The target is a Fur family transcriptional regulator from Aminiphilus.

Target sequence: MTDDMVRERVEAYLQLLRERGCRLTEQRRIIIETLLENAEASVSVRDLAAKVHEKDASVGFATVYRTLLILEEMDILHQTNLGEGFSRFVLSEKGVHVHVRCRVCGAVTRLEQEDAKEKILEEWVAEKGFSLVPQSVQLAGICEECRRAGRREEDASPGPAFCDRAGPMRPFCRRRRFRGEFA

Starting nanobody, numbered sequentially along the chain: QVQLQESGGGLVQAGGSLRLSCAASGNTSGIRFWGWYRQAPGKERELVAGIDSNGYTYYADSVKGRFTISRDNAKNTVYLQMNSLKPEDTAVYYCAVIARRGGRRGSFYDYWGQGTQVTVSS

All structures and binding outcomes below are computational predictions, not measurements.

## Candidate 1

F33→D + I98→L + F108→L + D110→E is computed to be strongly unfavorable, with no reliable binding pose. In the parent sequence, F33 of CDR1 packs against target F61 and Y65. In CDR3, I98 and F108 together cover target A62, Y65, R66, L69, I70 and E73, while D110 pairs with target R66. Adding charge to this largely hydrophobic contact while reshaping it probably spoils the fit.

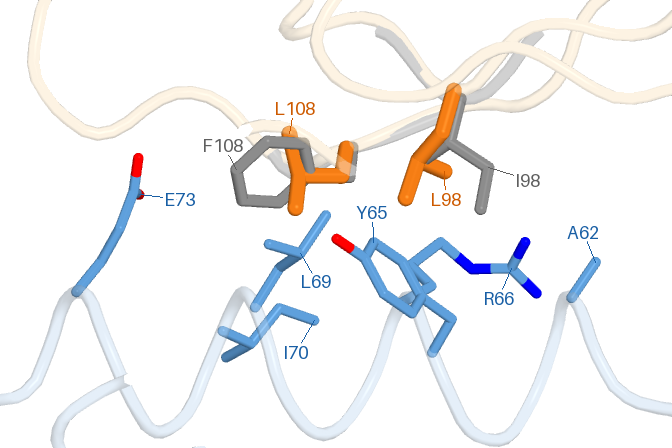
F108→L and I98→L, overlaid on the parent pose near target Y65, R66, L69 and I70, with old side chains gray, new ones orange and target residues blue. These views use one predicted model apiece and draw its polar contacts as dashes; the discussion ignores those that don't recur across predictions.

## Candidate 2

D52→L + Y59→D + R104→Y + R105→K is also computed to be strongly unfavorable and yields no dependable pose. Leucine cannot reproduce the hydrogen bonds from CDR2 residue D52 to target Y65, Q79 and S87, a plausible cost. However, binder Y59 (a backbone bond to target R46) and R105 (contacts with target E73) change too, as does the peripheral R104.

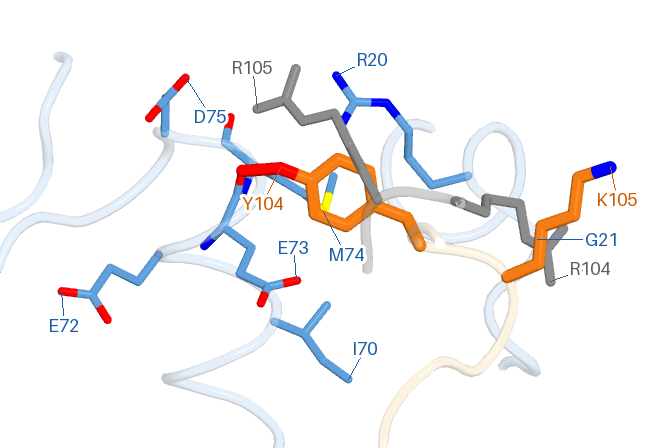
R104→Y and R105→K near target R20, G21 and E73.

## Candidate 3

For Y56→I + I98→N, the computed effect is strongly unfavorable, and the model cannot place the binder with confidence. Parent Y56 in CDR2 hydrogen-bonds to target N81 and packs against N81 and F86. Isoleucine lacks both its ring and its hydroxyl, while asparagine makes the packing residue at 98 polar. Either could be responsible.

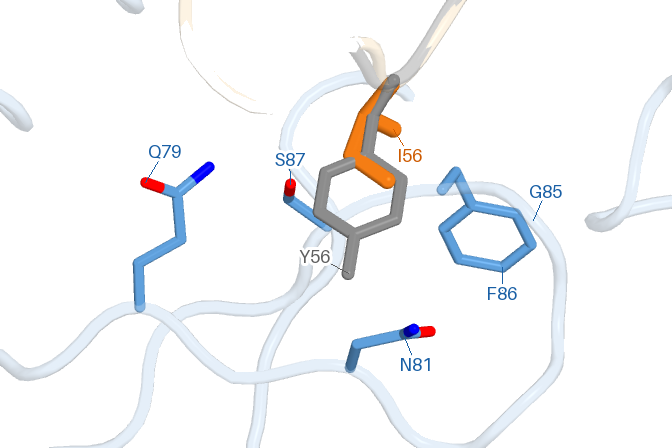
Y56→I, overlaid on the parent pose near target N81 and F86.

## Candidate 4

R32→I + F108→L is computed to be strongly unfavorable, again without a trustworthy pose. In the parent sequence, R32 of CDR1 rests on target L69 and forms salt bridges with E72 and E73. Isoleucine cannot form these bridges, and leucine at 108 offers the target helix less surface than phenylalanine. The starting design remains the parent sequence.

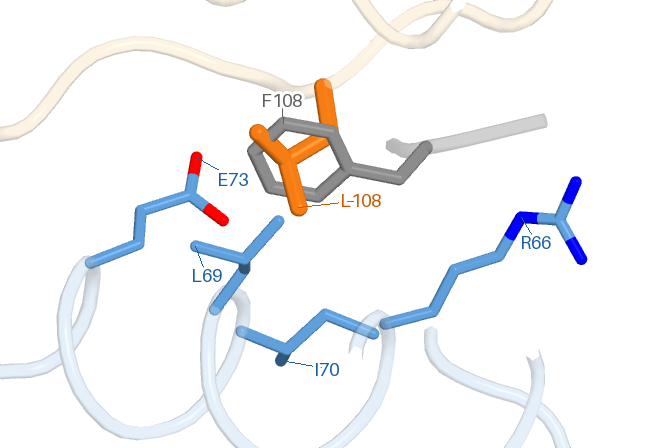
F108→L near target R66, L69, I70 and E73.

## Candidate 5

R105→P + G106→F, both in CDR3, is computed to be favorable and becomes the parent sequence. Binder F106 keeps the backbone hydrogen bond to target E73 and adds packing against R20, C22, I70, E73 and M74. P105 gives up most of the arginine's contact with target E73 but removes a positive charge near target R20. The pose shifts, and binder D52 loses its bond to target Y65. New nonpolar packing and reduced repulsion may both contribute.

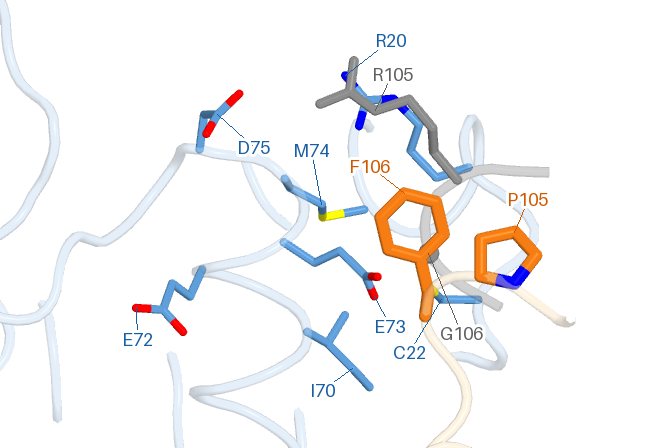
G106→F and R105→P near target R20, C22, I70, E73 and M74.

## Candidate 6

The CDR2 pair N54→R + Y58→E is computed to be favorable and is carried forward. Like the asparagine, binder R54 hydrogen-bonds to target Q79, but the longer, charged side chain also packs against it and forms a salt bridge with target E72. E58 gives up the tyrosine's packing on target V45 and makes only glancing contacts.

As the pose shifts, binder E44 and T57 gain hydrogen bonds to target H53 and the G85 backbone, respectively, and D110 packs against target R66. The benefit may be spread across these contacts.

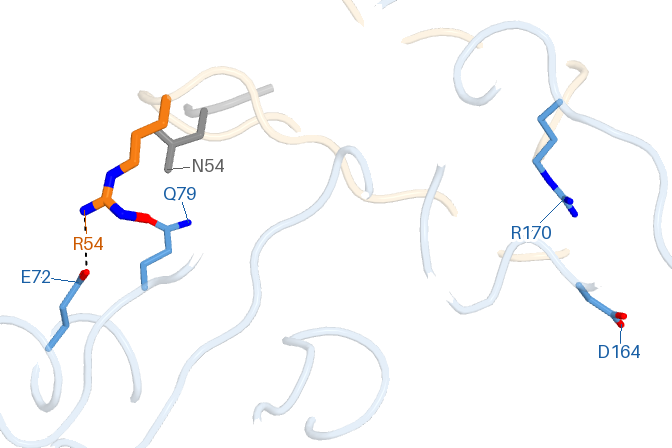
N54→R near target E72 and Q79.

## Candidate 7

R32→Y + Y109→E is computed to be essentially neutral and is not kept. Binder Y32 preserves the packing on target L69 without the salt bridge to E72, and CDR3 position 109 only grazes target R66 either way. Binder R54 also loses its bridge to target E72, and the D52 and T57 bonds to target Q79 and G85 disappear. These polar contacts seem dispensable here.

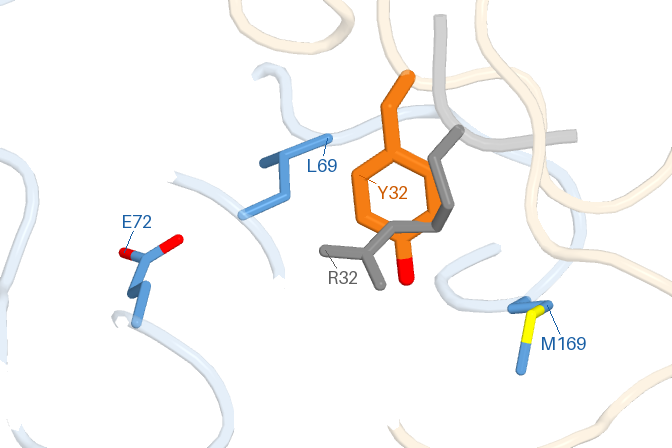
R32→Y near target L69 and E72.

## Candidate 8

R32→Y + D52→N + Y56→W + Y109→E is computed to be favorable, and all four changes enter the parent sequence. Because the changes at 32 and 109 were neutral together, the gain points to the CDR2 pair. Binder N52 maintains the hydrogen bonds to target Q79 and S87 without a charge. W56 trades the tyrosine's bond to target N81 and packing on G85 and F86 for packing across Q79, T80, N81 and S87, a surface that may suit its broader ring.

Binder R54 now bonds to the target Q79 backbone, relinquishing its other contacts with Q79 and E72. Binder E58 settles against target R46 and bonds to the S87 backbone.

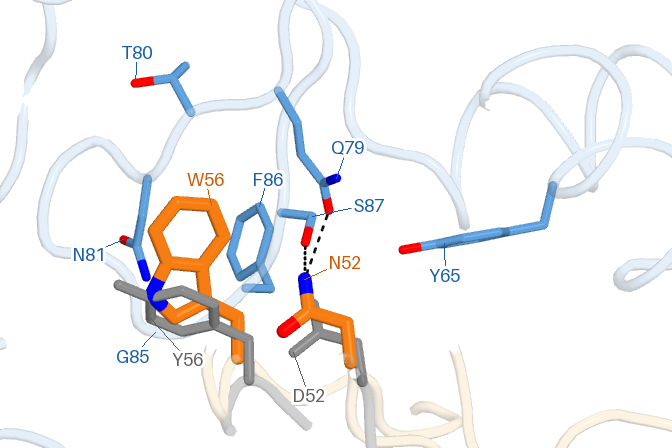
Y56→W and D52→N near target Q79, T80, N81 and S87.

## Candidate 9

The computed effect of R100→G + F108→T is strongly unfavorable. Glycine removes a CDR3 salt bridge to target E73, and the small, polar threonine retains target R66 but loses L69 and I70. Binder R54 regains target E72 and F106 reaches target I70, which apparently does not compensate.

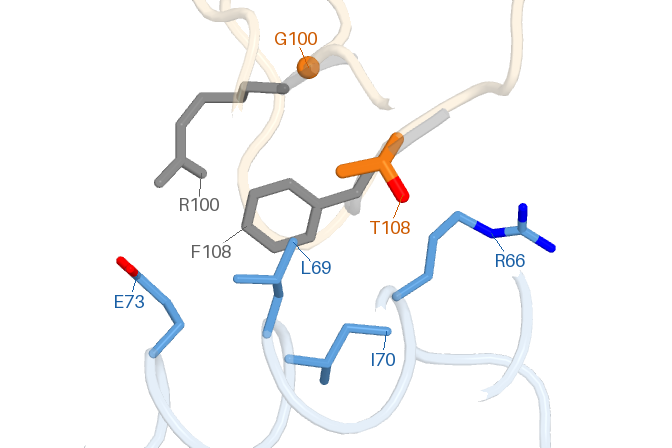
F108→T and R100→G near target R66, L69, I70 and E73.

## Candidate 10

F106→R + E109→Y is computed to be unfavorable. Binder R106 makes no stable contact, forfeiting the packing on target R20, E73 and M74 and the backbone bond to E73, although binder F108 now touches E73. Position 109 stays peripheral, so the lost phenylalanine is the likelier cause.

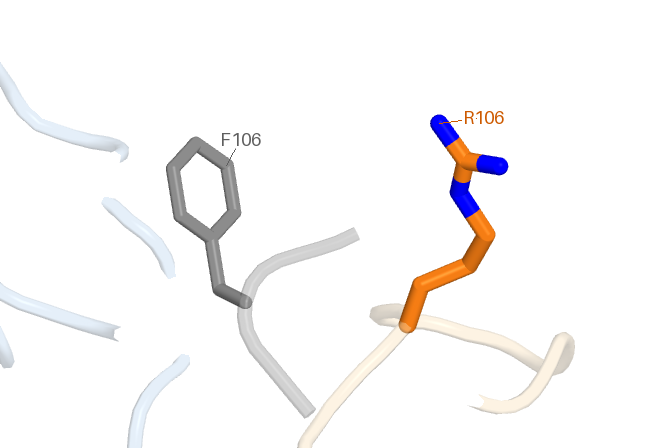
F106→R, with the parent binder overlaid on the new pose and no target residue close enough to draw.

## Candidate 11

With I98→S + F106→Y, the change is computed to be strongly unfavorable, and no credible pose emerges. Serine is probably too small and polar to replace isoleucine against target A62, Y65 and R66. Tyrosine keeps a ring at 106 but adds a hydroxyl that might fit poorly near target M74. Their effects cannot be separated.

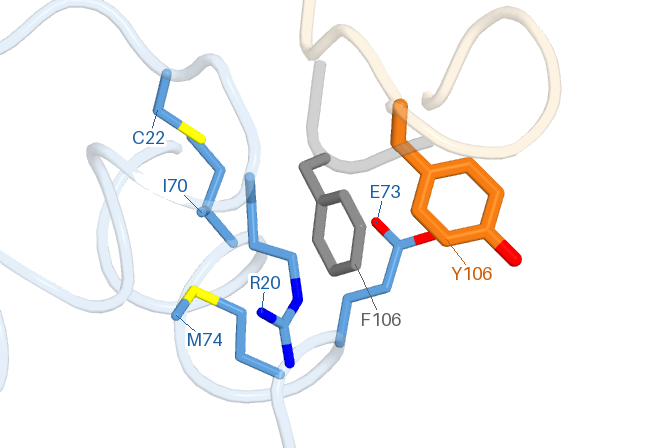
F106→Y, overlaid on the parent pose near target R20, E73 and M74.

## Candidate 12

Y32→R + N52→D + W56→Y + F106→G, which restores four starting residues, is computed to be strongly unfavorable. Binder R32 and R54 recover salt bridges to target E72, D52 keeps both hydrogen bonds, and Y56 bonds to target N81 again. However, G106 retains only its backbone bond, the tryptophan's packing on target Q79, T80 and S87 is gone, and binder I98 loses target R66. This suggests that close packing matters more than the recovered polar contacts.

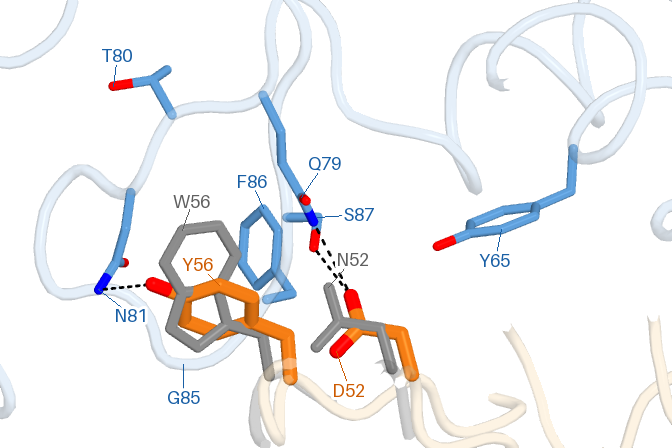
W56→Y and N52→D near target Q79, N81, F86 and S87.

## Candidate 13

R54→Y + T57→W + E58→D + F108→I is computed to be unfavorable, and the pose shifts. Binder Y54 loses the bond to the target Q79 backbone. D58 exchanges its predecessor's S87 bond and R46 packing for a salt bridge to target R46 and packing on F86. W57 keeps the backbone bond to target G85, and I108 touches the same residues as F108. The contacts do not single out a cause.

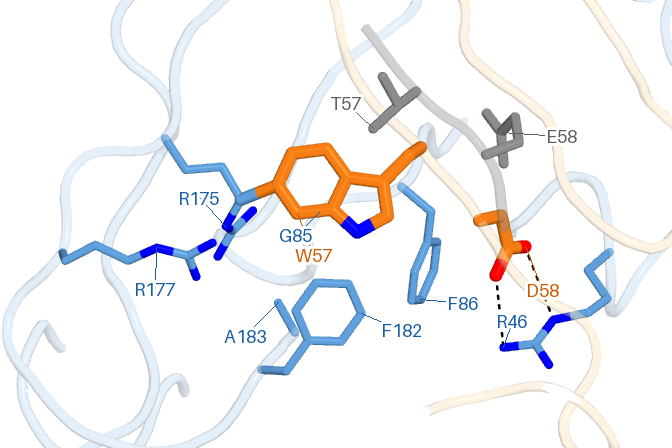
T57→W and E58→D near target R46, G85 and F86.

## Candidate 14

For N52→G + D110→E, the result is computed to be strongly unfavorable. Binder E110 preserves the salt bridge to target R66 and adds packing on A62. Glycine, though, loses the bonds to target Q79 and S87, and binder W56 leaves target Q79, T80 and N81 for Y65. N52 may therefore both anchor CDR2 and help position the tryptophan.

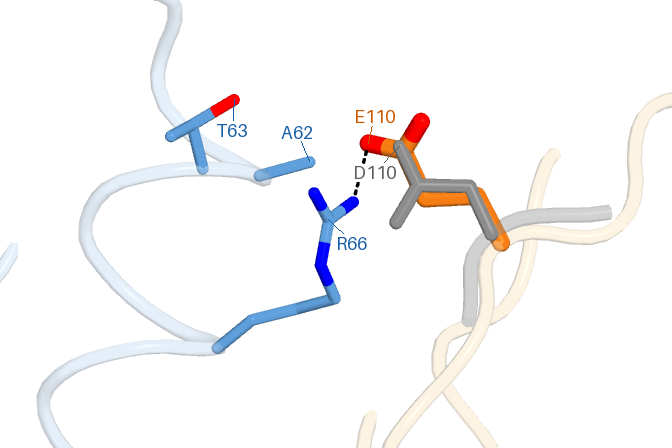
D110→E near target A62, T63 and R66.

## Candidate 15

R54→H + E58→Q is computed to be unfavorable. The shorter histidine has no lasting target contact, and glutamine packs on target F61 in place of the glutamate's contacts with R46 and S87. Losing both hydrogen bonds to the target backbone, at Q79 and S87, is a plausible explanation.

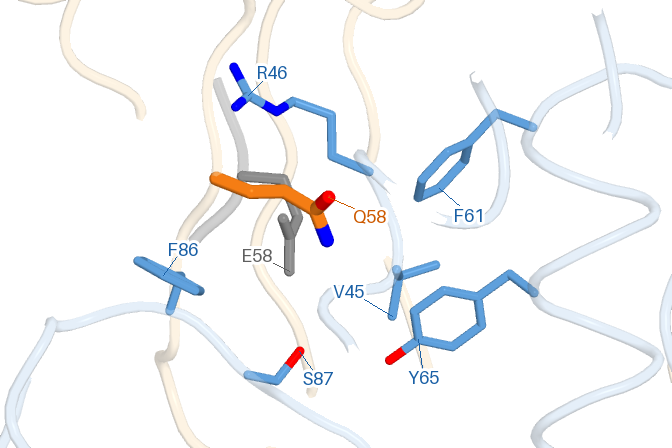
E58→Q near target R46, F61 and S87.

## Candidate 16

The pair F33→D + Y59→S is computed to be strongly unfavorable and leaves the pose uncertain. Binder Y59 bonds to target R46 through its backbone, which serine could in principle still do. A carboxylate replacing the ring against target F61 and Y65 is the likelier problem, consistent with candidate 1.

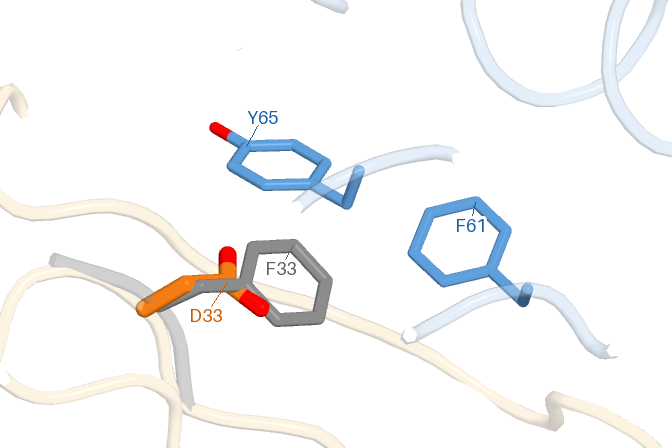
F33→D, overlaid on the parent pose near target F61 and Y65.

## Candidate 17

W56→D + I98→E + F106→K + F108→L is computed to be strongly unfavorable, with no reliable pose. Three nonpolar binder side chains become charged and a fourth shrinks. This probably disrupts packing on both the target's Q79–S87 segment and its A62–M74 helical surface.

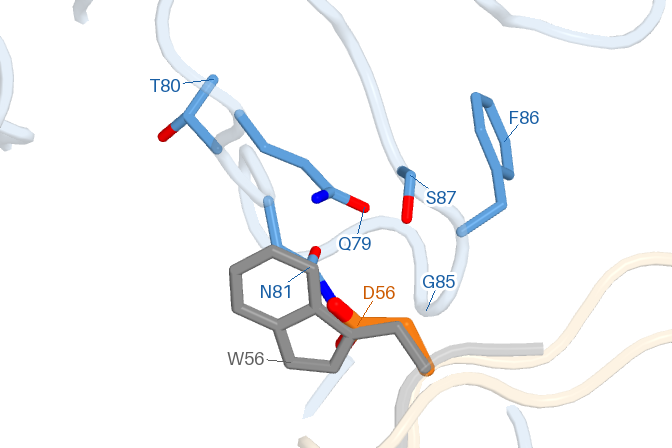
W56→D, overlaid on the parent pose near target Q79, T80, N81 and S87.

## Final design and target preferences

Candidate 8 is the best design overall, with a confidently modelled interface and predicted binding far better than that of the starting nanobody. It carries R32→Y + D52→N + N54→R + Y56→W + Y58→E + R105→P + G106→F + Y109→E.

Final sequence: QVQLQESGGGLVQAGGSLRLSCAASGNTSGIYFWGWYRQAPGKERELVAGINSRGWTEYADSVKGRFTISRDNAKNTVYLQMNSLKPEDTAVYYCAVIARRGGRPFSFEDYWGQGTQVTVSS

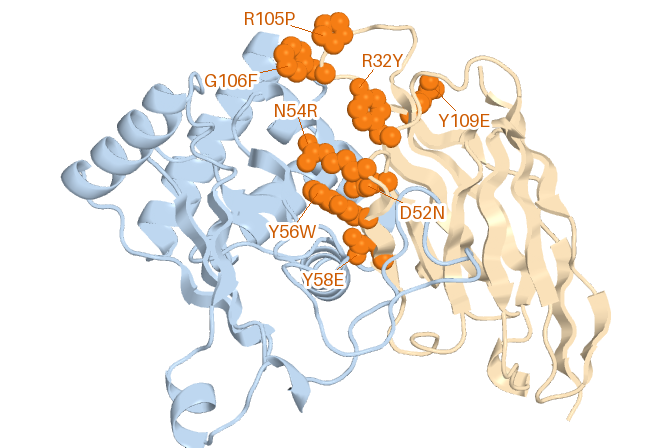
The final complex, with the target pale blue, the binder pale orange and side chains that differ from the start shown as orange spheres.

The predictions favor a hydrophobic center, with binder F33 against target F61 and Y65, I98 against A62, Y65 and R66, and F108 against R66, L69 and I70. Binder F106 extends this packing to target R20, E73 and M74. In CDR2, they favor a broad aromatic at 56 and a small hydrogen-bonding residue at 52, with R54 and E58 reaching the target backbone at Q79 and S87. Salt bridges from binder D61, R100 and D110 complement target R46, E73 and R66, respectively, whereas bridges to target E72 appear optional.

The predictions argue against charged or small polar side chains at binder positions 33, 56, 98, 106 and 108, against aliphatic replacements for F108, and against removing the polar side chain at 52. Because every candidate combines changes, these preferences for individual positions remain inferences.